Researcher: A phenylalanine on a helix of the target, with a methionine and several lysines nearby, marks this site on a competence protein from Bacillales.

The target sequence is: MSVASEASQVNLDFLINELGLQQVSNTSVFRKGNIFVISPSVQNKSNTFELGESLMKKFNPETDDGYLLIRLKEKFLMCKLHPFQRKMMTSDTEKSTKSKPSFWKFHVIESIIPRIENSGDRELTFKIQAPTNKQLISFFNKETL

The starting minibinder is: MIILTEKQYESFKKFIIEKTGSEKEVEENILALYVDDEEDDPHLAVYINGFEEIYEEWKKLQQ

Folding the sequences together gives this model.
């Protein structure tokens, strides 16, 4: 098992065991009550990830409290899902291939103020936070009943 | 959850640190997530679980 493979498993275990999220099938969707999380893993050299329309259809912004939680090698990036969806997932930048219908591709910019960039339109960006593990644990395990 | 601009949030963080004496209280218990990306002073959704009284005190000082 490589170091990168161990880091990926540790991050997945963290979501399930420490944050108490339940993975939906074998997808990158996780749930806890009305909390809806899409958590792509960014382990490639180009620092990119994709979000498919079929995955996004599982998110109901009227009832779900949605978050994008990107898993990098040694940290997480997080933003609210619905504001990200509204700004970043435009019809003009939607892509399709034979093997993958209807998706959007994004680039992670790791700077002092990290942001996500739409690969199809560089002017479409979204600032994103890098919460610590402790902030995530506190947030997802808070008593909000 | 409250909506603050980035400048307001930095001010509130400093106030919490002053009141509690602990930078770790903010680091461990407050999450702030961008809700827009305005070039100057964007807005954040700030999750203040446990700091509601300190927030009300800070808010009065901002009048």
């Amino acid at each position: 098992m490589s170091v990168a493979s161990e880091a990926s498993q540790v991050n997945l275990d963290f979501l399930i065991n420490e944050l108490g999220l339940q993975q939906v099938s074998n997808t990158s969707v996780f749930r806890k009550g009305n909390i809806f999380v899409i958590s792509p893993s960014v382990q490639n050299k180009s620092n990119t990830f994709e979000l498919g329309e079929s995955l996004m259809k599982k998110f109901n912004p009227e009832t779900d409290d949605g978050y994008l939680l990107i898993r990098l090698k040694e940290k997480f990036l997080m933003c609210k899902l619905h504001p990200f969806q509204r700004k970043m997932m435009t019809s003009d930048t939607e892509k399709s291939t034979k093997s993958k219908p209807s998706f959007w591709k994004f680039h992670v910019i790791e700077s002092i103020i990290p942001r996500i960039e739409n690969s199809g339109d560089r002017e479409l960006t979204f600032k994103i936070q890098a919460p610590t593990n402790k902030q995530l644990i506190s947030f997802f395990n808070k008593e909000t009943l | 959850m409250i909506i603050l601009t980035e400048k307001q949030y930095e001010s509130f963080k400093k106030f919490i640190i002053e009141k509690t004496g602990s930078e770790k209280e903010v680091e461990e218990n407050i999450l702030a997530l961008y809700v827009d990306d305005e070039e100057d002073d964007p807005h954040l959704a700030v999750y203040i679980n446990g700091f509601e009284e300190i927030y009300e005190e800070w808010k009065k000082l901002q009048q």

How do they meet?

Modeller: All structures and binding effects here are computed predictions, with no experimental measurement behind them. On the binder's second strand, L31 rests against that phenylalanine, F139, and target M78 and P131. Binder L33 lies against target Y67, M78, K80 and Q129, while Y47 on the binder's third strand also reaches F139. Binder E28 and D37 form salt bridges with target K134 and K87, respectively.

Researcher: Taking that as the working design, what does E28D in the second helix do?

Modeller: It is predicted to be tolerated, with binding about the same. Aspartate keeps the charge but is a carbon shorter, so it loses the salt bridge and only grazes target K134, Q135 and S138. That bridge seems to contribute little. The working design stays as it is.

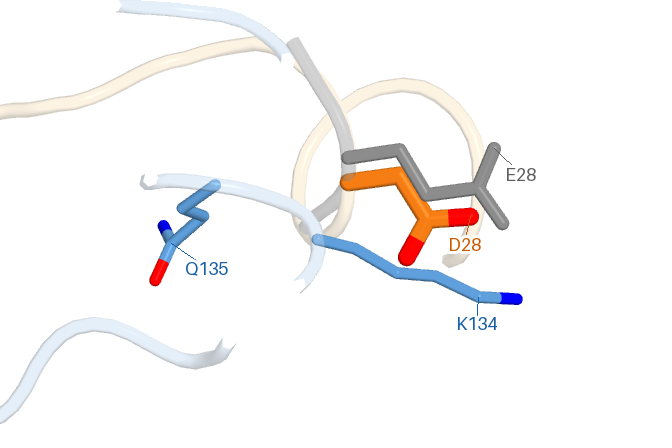
E28D is shown near target K134 and Q135, with the old side chain gray, the new one orange and target residues blue. These views use one predicted model apiece and draw its polar contacts as dashes; some don't hold up in repeat predictions, and the text doesn't count them.

Researcher: What about L31Y together with the loop swaps E38V and P42K?

Modeller: This mutant is predicted to impair binding severely, and it has no reliable bound arrangement. Binder E38 and P42 only skim target K127, whereas L31 sits on a nonpolar patch. That makes the larger, more polar tyrosine a suspect, though the combination cannot assign blame.

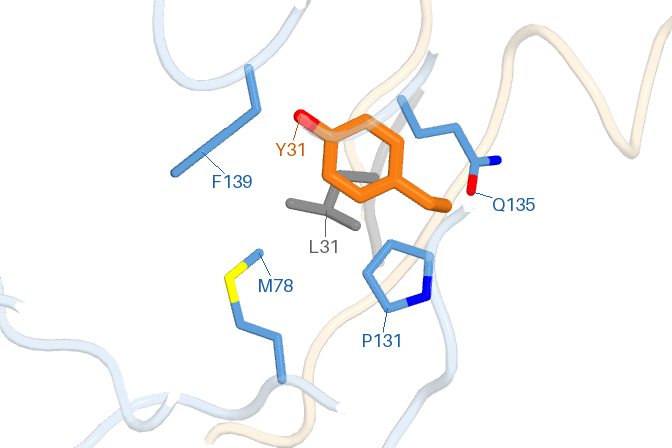
L31Y is shown with target M78, P131, Q135 and F139.

Researcher: And L31A alone?

Modeller: It is predicted to be highly damaging. The binder can no longer be placed with confidence. Alanine's methyl group probably cannot fill the space that leucine occupies against target M78, P131 and F139.

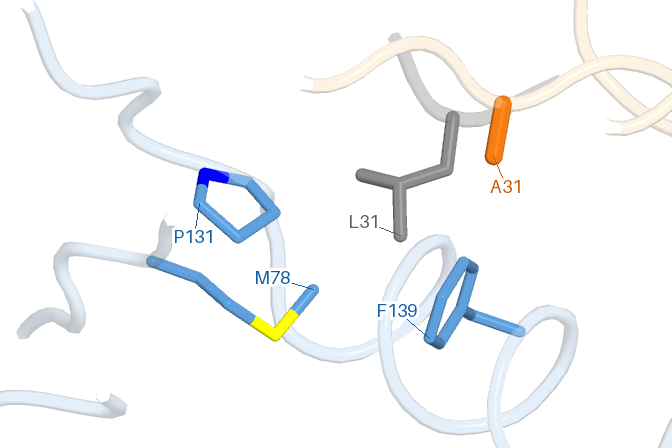
L31A appears beside target M78, P131 and F139.

Researcher: Further along that strand, how does L33Q fare?

Modeller: The swap is predicted to impair binding greatly, leaving the binder's position uncertain. Leucine touches target Y67, M78, K80 and Q129, which offer a ring, a thioether and stretches of hydrocarbon. A polar amide there would plausibly shed water without finding good hydrogen-bond partners.

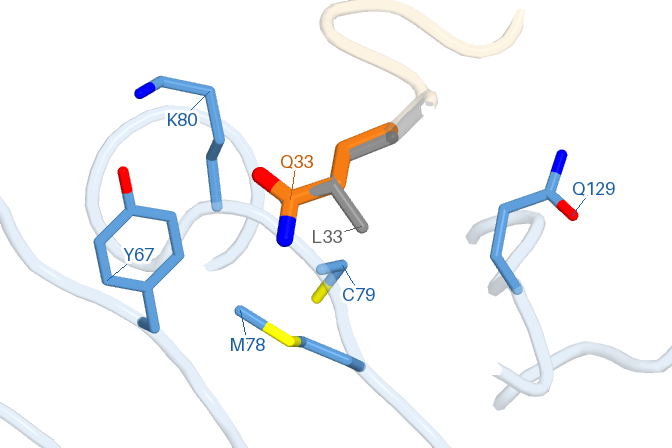
L33Q is drawn among target Y67, M78, C79, K80 and Q129.

Researcher: Suppose L33Q comes with L31V and E38H.

Modeller: Together they are predicted to be severely damaging, and no dependable complex emerges. Both leucines facing target M78 are replaced, along with a glutamate that just brushes target K127. L33Q could account for the loss by itself, so this says little about the valine or histidine.

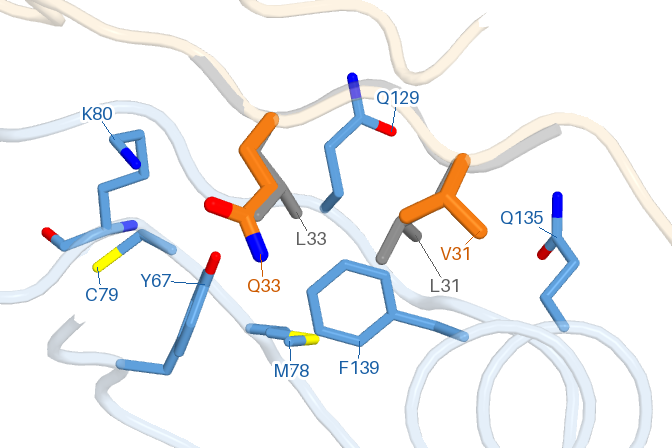
L33Q and L31V are laid onto the earlier design's pose, with target Y67, M78, K80 and F139 among the surrounding residues.

Researcher: What happens with N29M in the second helix?

Modeller: Predicted binding is essentially unchanged. Asparagine and methionine both make only glancing contact with target S138, so the added nonpolar surface apparently finds little to cover. The starting sequence remains the working design.

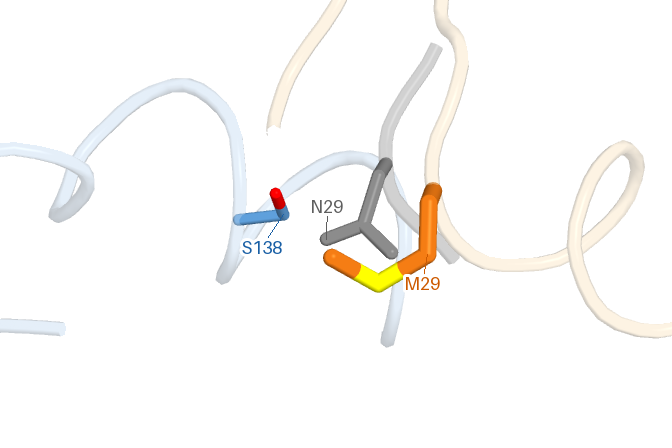
N29M is shown next to target S138.

Researcher: How about L31H?

Modeller: Histidine is predicted to impair binding, and the mutant's placement is too uncertain to read contacts from. Its flat, polar ring probably substitutes poorly for leucine against target M78, P131 and F139. Taken with alanine, this suggests that both size and nonpolar character matter here.

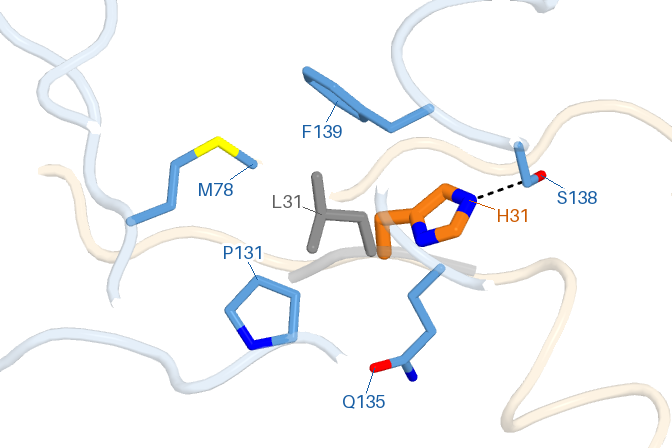
L31H appears with target M78, P131, Q135, S138 and F139.

Researcher: And the neighbouring strand swap, I30T?

Modeller: It is predicted to improve binding and enters the working design. Either residue hydrogen-bonds to target Q135 through its backbone, so the contact changes lie elsewhere. Binder N29 gains a hydrogen bond to target S138, and the backbone of binder A32 gains one to target Q129. Binder Y47 trades its bonds to target Y67 and K80 for one to the S138 backbone, while binder Y34 loses contact with target I128. Threonine keeps the branching that suits a strand and may let the binder settle differently.

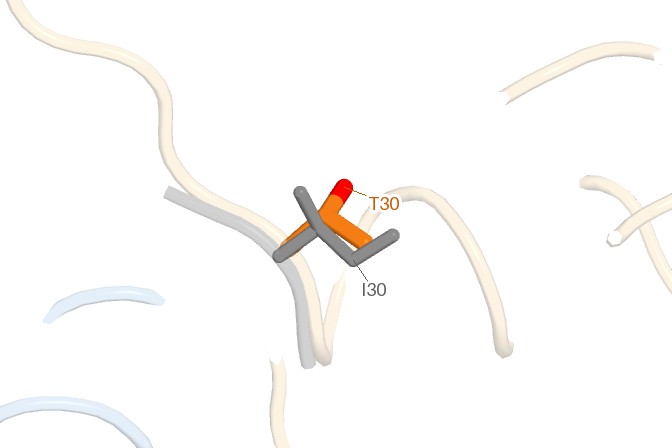
I30T is shown with no target residue close enough to be drawn.

Researcher: With T30 in place, what does A32I on the same strand do?

Modeller: This swap is predicted to be damaging, so alanine stays. Isoleucine presses against target Q129, but the backbone hydrogen bond to that residue disappears. Binder L33 also loses touch with Q129, and binder N29 loses its bond to target S138. The extra bulk may hold the strand away from the target.

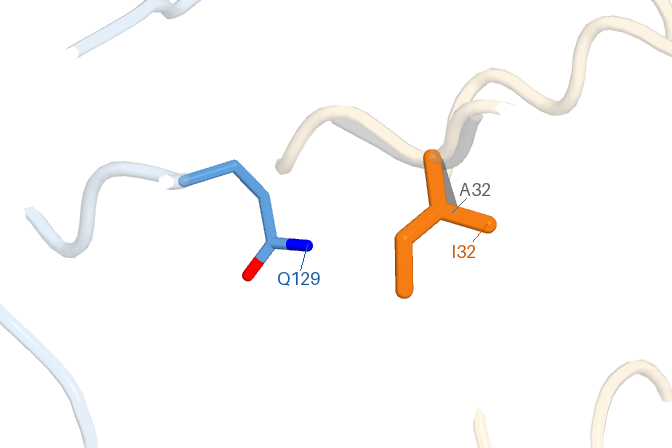
A32I is drawn beside target Q129.

Researcher: What is the effect of N29Q?

Modeller: The longer amide is predicted to impair binding. Glutamine hydrogen-bonds to target S138 just as asparagine does, so the contacts do not explain the difference. N29 is retained.

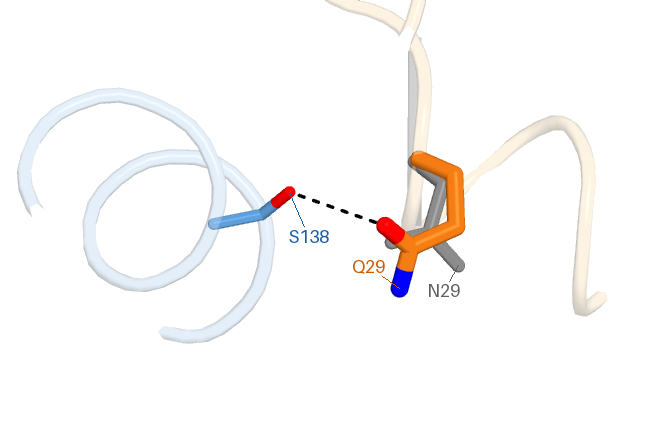
N29Q appears alongside target S138.

Researcher: On the third strand, what about Y47F?

Modeller: Phenylalanine is predicted to be advantageous, and it joins T30 in the working design. Removing the hydroxyl gives up the hydrogen bond to the backbone of target S138, while the ring still lies against target S138, F139 and K142. A reasonable inference is that the bond does not repay the cost of taking the hydroxyl out of water.

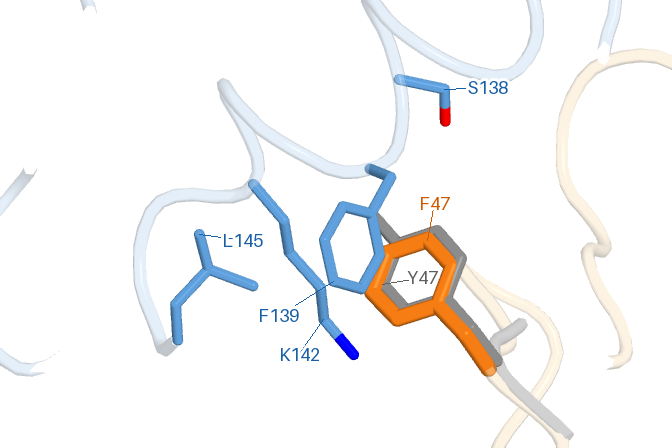
Y47F is shown with target S138, F139, K142 and L145.

Researcher: How does a mutant with N29Q, A32Q and the loop swap N49W compare?

Modeller: It is predicted to impair binding and is set aside. Binder Q29 has no lasting contact in place of the bond to target S138. Binder Q32 touches and hydrogen-bonds to target Q129, replacing alanine's backbone bond. Binder W49 spreads over target S138, F139 and K142 but gives up asparagine's hydrogen bond to S138. Meanwhile binder L31, L33 and F47 lose contact with target M78, C79 and S138, respectively. The larger side chains may disturb the central packing, though N29Q is already unfavorable alone.

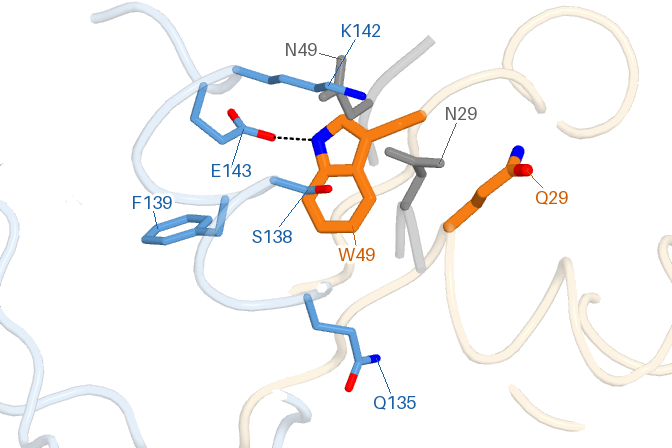
N49W and N29Q are drawn with target Q135, S138, F139, K142 and E143.

Researcher: Take the loop swaps V35L and D37Y, together with F47S.

Modeller: That set is predicted to be damaging. Binder L35 makes fuller contact with target K80, and Y37 leans on target K87 and F126 but cannot keep the K87 salt bridge. Of the ring's former partners, binder S47 reaches only target F139. Target K142 also loses its hydrogen bond with the backbone of binder I48 and its salt bridge with binder E52. These losses probably outweigh the new packing, but no swap is isolated.

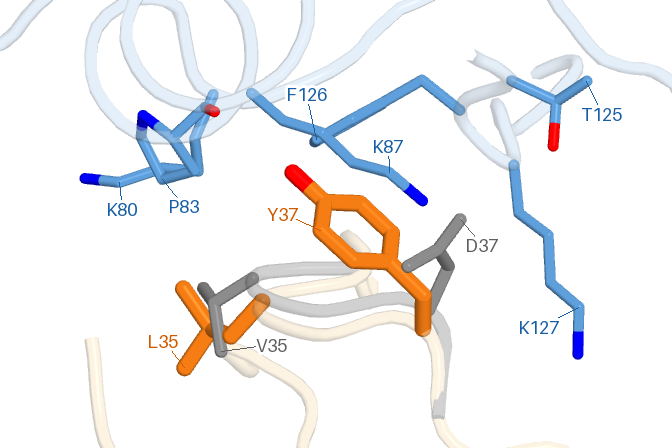
D37Y and V35L appear among target K80, P83, K87, T125, F126 and K127.

Researcher: What do the strand swaps L31W, Y34W and F47N do together?

Modeller: They are predicted to impair binding heavily, with no trustworthy bound structure. In the working design, L31 and F47 both cover target F139, and Y34 lies along target K127 and Q129. Crowding one side of F139 while making another polar could explain the result. The separate effect of Y34W is unknown.

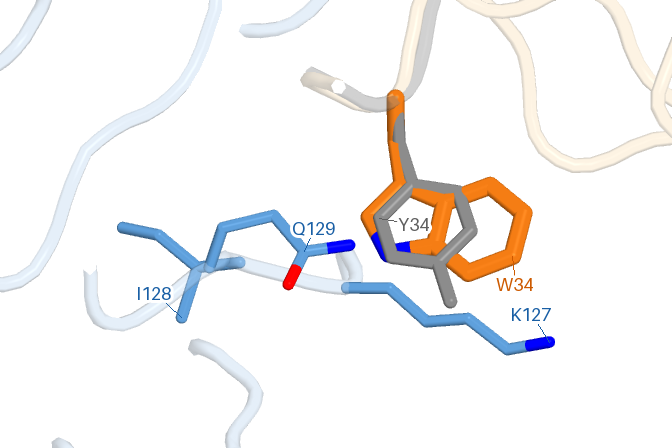
Y34W is shown beside target K127, I128 and Q129.

Researcher: And N49T by itself?

Modeller: This swap is predicted to be very damaging. Threonine keeps a hydrogen bond to target S138 but loses asparagine's packing against target K142. Binder F47 also loses contact with both, and binder N29 no longer bonds to S138. Branching close to the backbone may distort this loop, although the contacts only partly explain so large an effect.

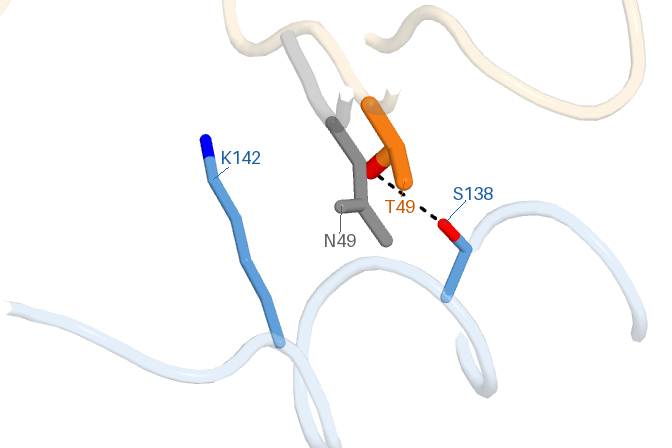
N49T is drawn with target S138 and K142.

Researcher: How does F47E turn out?

Modeller: Glutamate is predicted to impair binding sharply. It still touches target F139 and forms a salt bridge with target K142, but K142 loses its contacts with binder I48 and N49, and binder N29 loses its bond to target S138. New contacts from binder M1 and D37 do not compensate. A charge beside F139 seems a poor exchange for an aromatic ring, and the working design keeps F47.

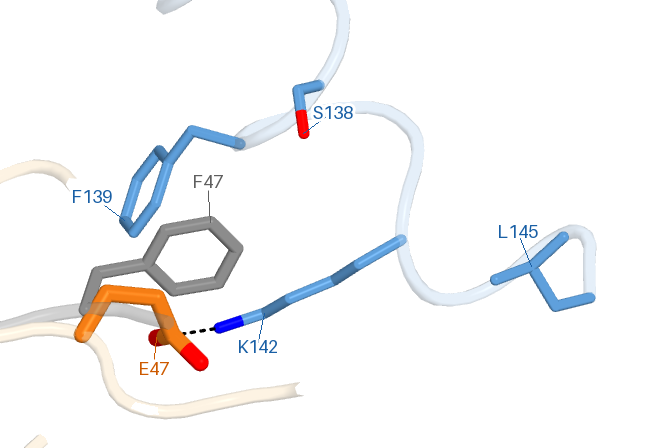
F47E appears near target S138, F139, K142 and L145.

Researcher: What about E28D, V35I and E38D in one mutant?

Modeller: The combination is predicted to improve binding, and all three pass into the working design. Binder D28 rests against target K134 without the salt bridge. Binder I35 grazes target P83 and F126, where valine grazes K80 and P83, and binder D38 loses glutamate's faint contact with target K127. Elsewhere, binder F47 exchanges target S138 and K142 for Y67, which may suit its ring better. The cause is unclear, however. E28D alone is neutral in the starting design, and no single swap can take the credit.

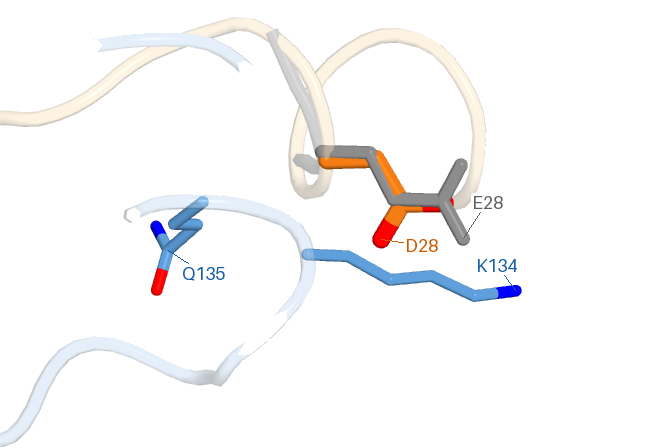
E28D is shown beside target K134 and Q135.

Researcher: What if Y34Q and I48Q in the strands accompany G50Q in a loop?

Modeller: These glutamines are predicted to be damaging and are not kept. Binder Q34 still touches target K127, but a backbone hydrogen bond to target Q129 replaces tyrosine's packing there, and binder A32 loses its own bond to Q129. Binder Q48 preserves the backbone bond to target K142, while position 50 makes no persistent contact either way. Losing the ring or glycine's flexibility might matter, but the effects cannot be separated.

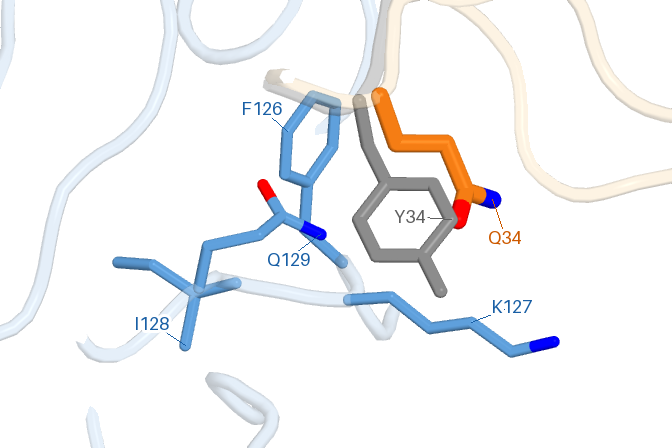
Y34Q is drawn with target F126, K127, I128 and Q129.

Researcher: And L33V?

Modeller: Valine is predicted to impair binding, so leucine stays. The shorter side chain still meets target M78, C79 and K80 but misses Y67 and Q129, and binder A32 loses its bond to Q129. Binder Y34 gains a backbone-to-backbone hydrogen bond with target K80, and binder I35 settles against that lysine, without making up the loss. Considered alongside L33Q, this suggests the position needs reach as well as nonpolar character.

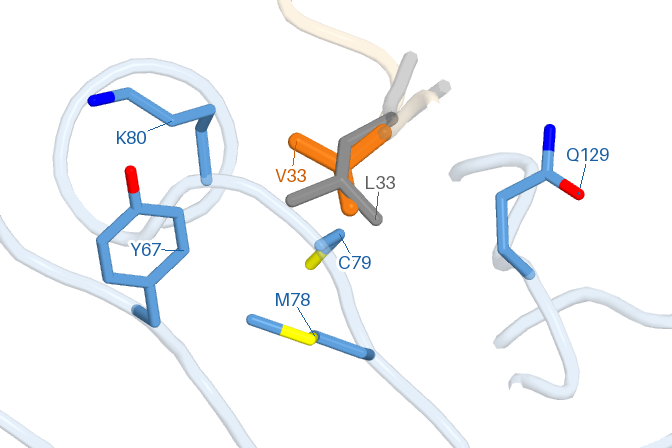
L33V appears among target Y67, M78, C79, K80 and Q129.

Researcher: Which design ranks highest overall?

Modeller: The one carrying E28D, I30T, V35I, E38D and Y47F. Its predicted binding is far better than that of the start, and its interface is modelled with confidence.

Its sequence is: MIILTEKQYESFKKFIIEKTGSEKEVEDNTLALYIDDDEDDPHLAVFINGFEEIYEEWKKLQQ

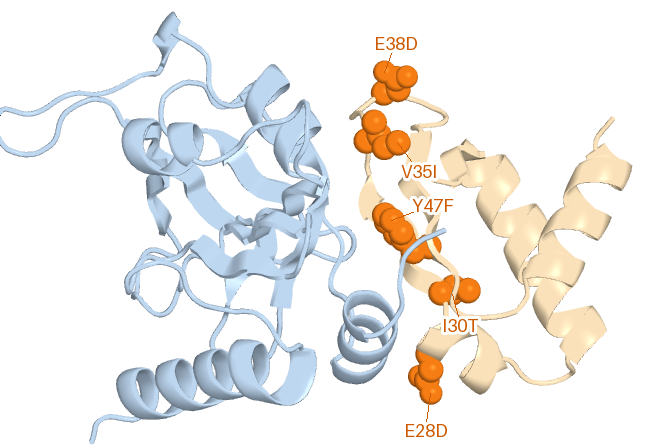
The whole final complex is shown with the target pale blue, the binder pale orange and the side chains that differ from the start as orange spheres.

Researcher: What does this target want from a binder?

Modeller: The predictions favor a closely fitted nonpolar centre, with binder L31 on target M78 and F139, binder L33 reaching across target Y67, M78, C79, K80 and Q129, and binder F47 on target Y67 and F139. Leucine is preferred to the smaller or more polar replacements at 31 and 33. At 47, a plain aromatic ring is preferred to tyrosine and strongly preferred to glutamate.

Around that centre, they favor threonine at binder position 30 and a small alanine at 32, whose backbones bond to target Q135 and Q129, and asparagines at 29 and 49 bonding to target S138. The best design also keeps Y34 against target K127 and Q129, and pairs D37 and E52 with target K87 and K142, though no mutant isolates those contributions. Binder positions 28, 35 and 38 accept conservative swaps.

The predictions argue against shrinking the central side chains or making them polar, adding bulk at 32, and putting threonine at 49. In these models, a new salt bridge or hydrogen bond does not make up for disturbed central packing.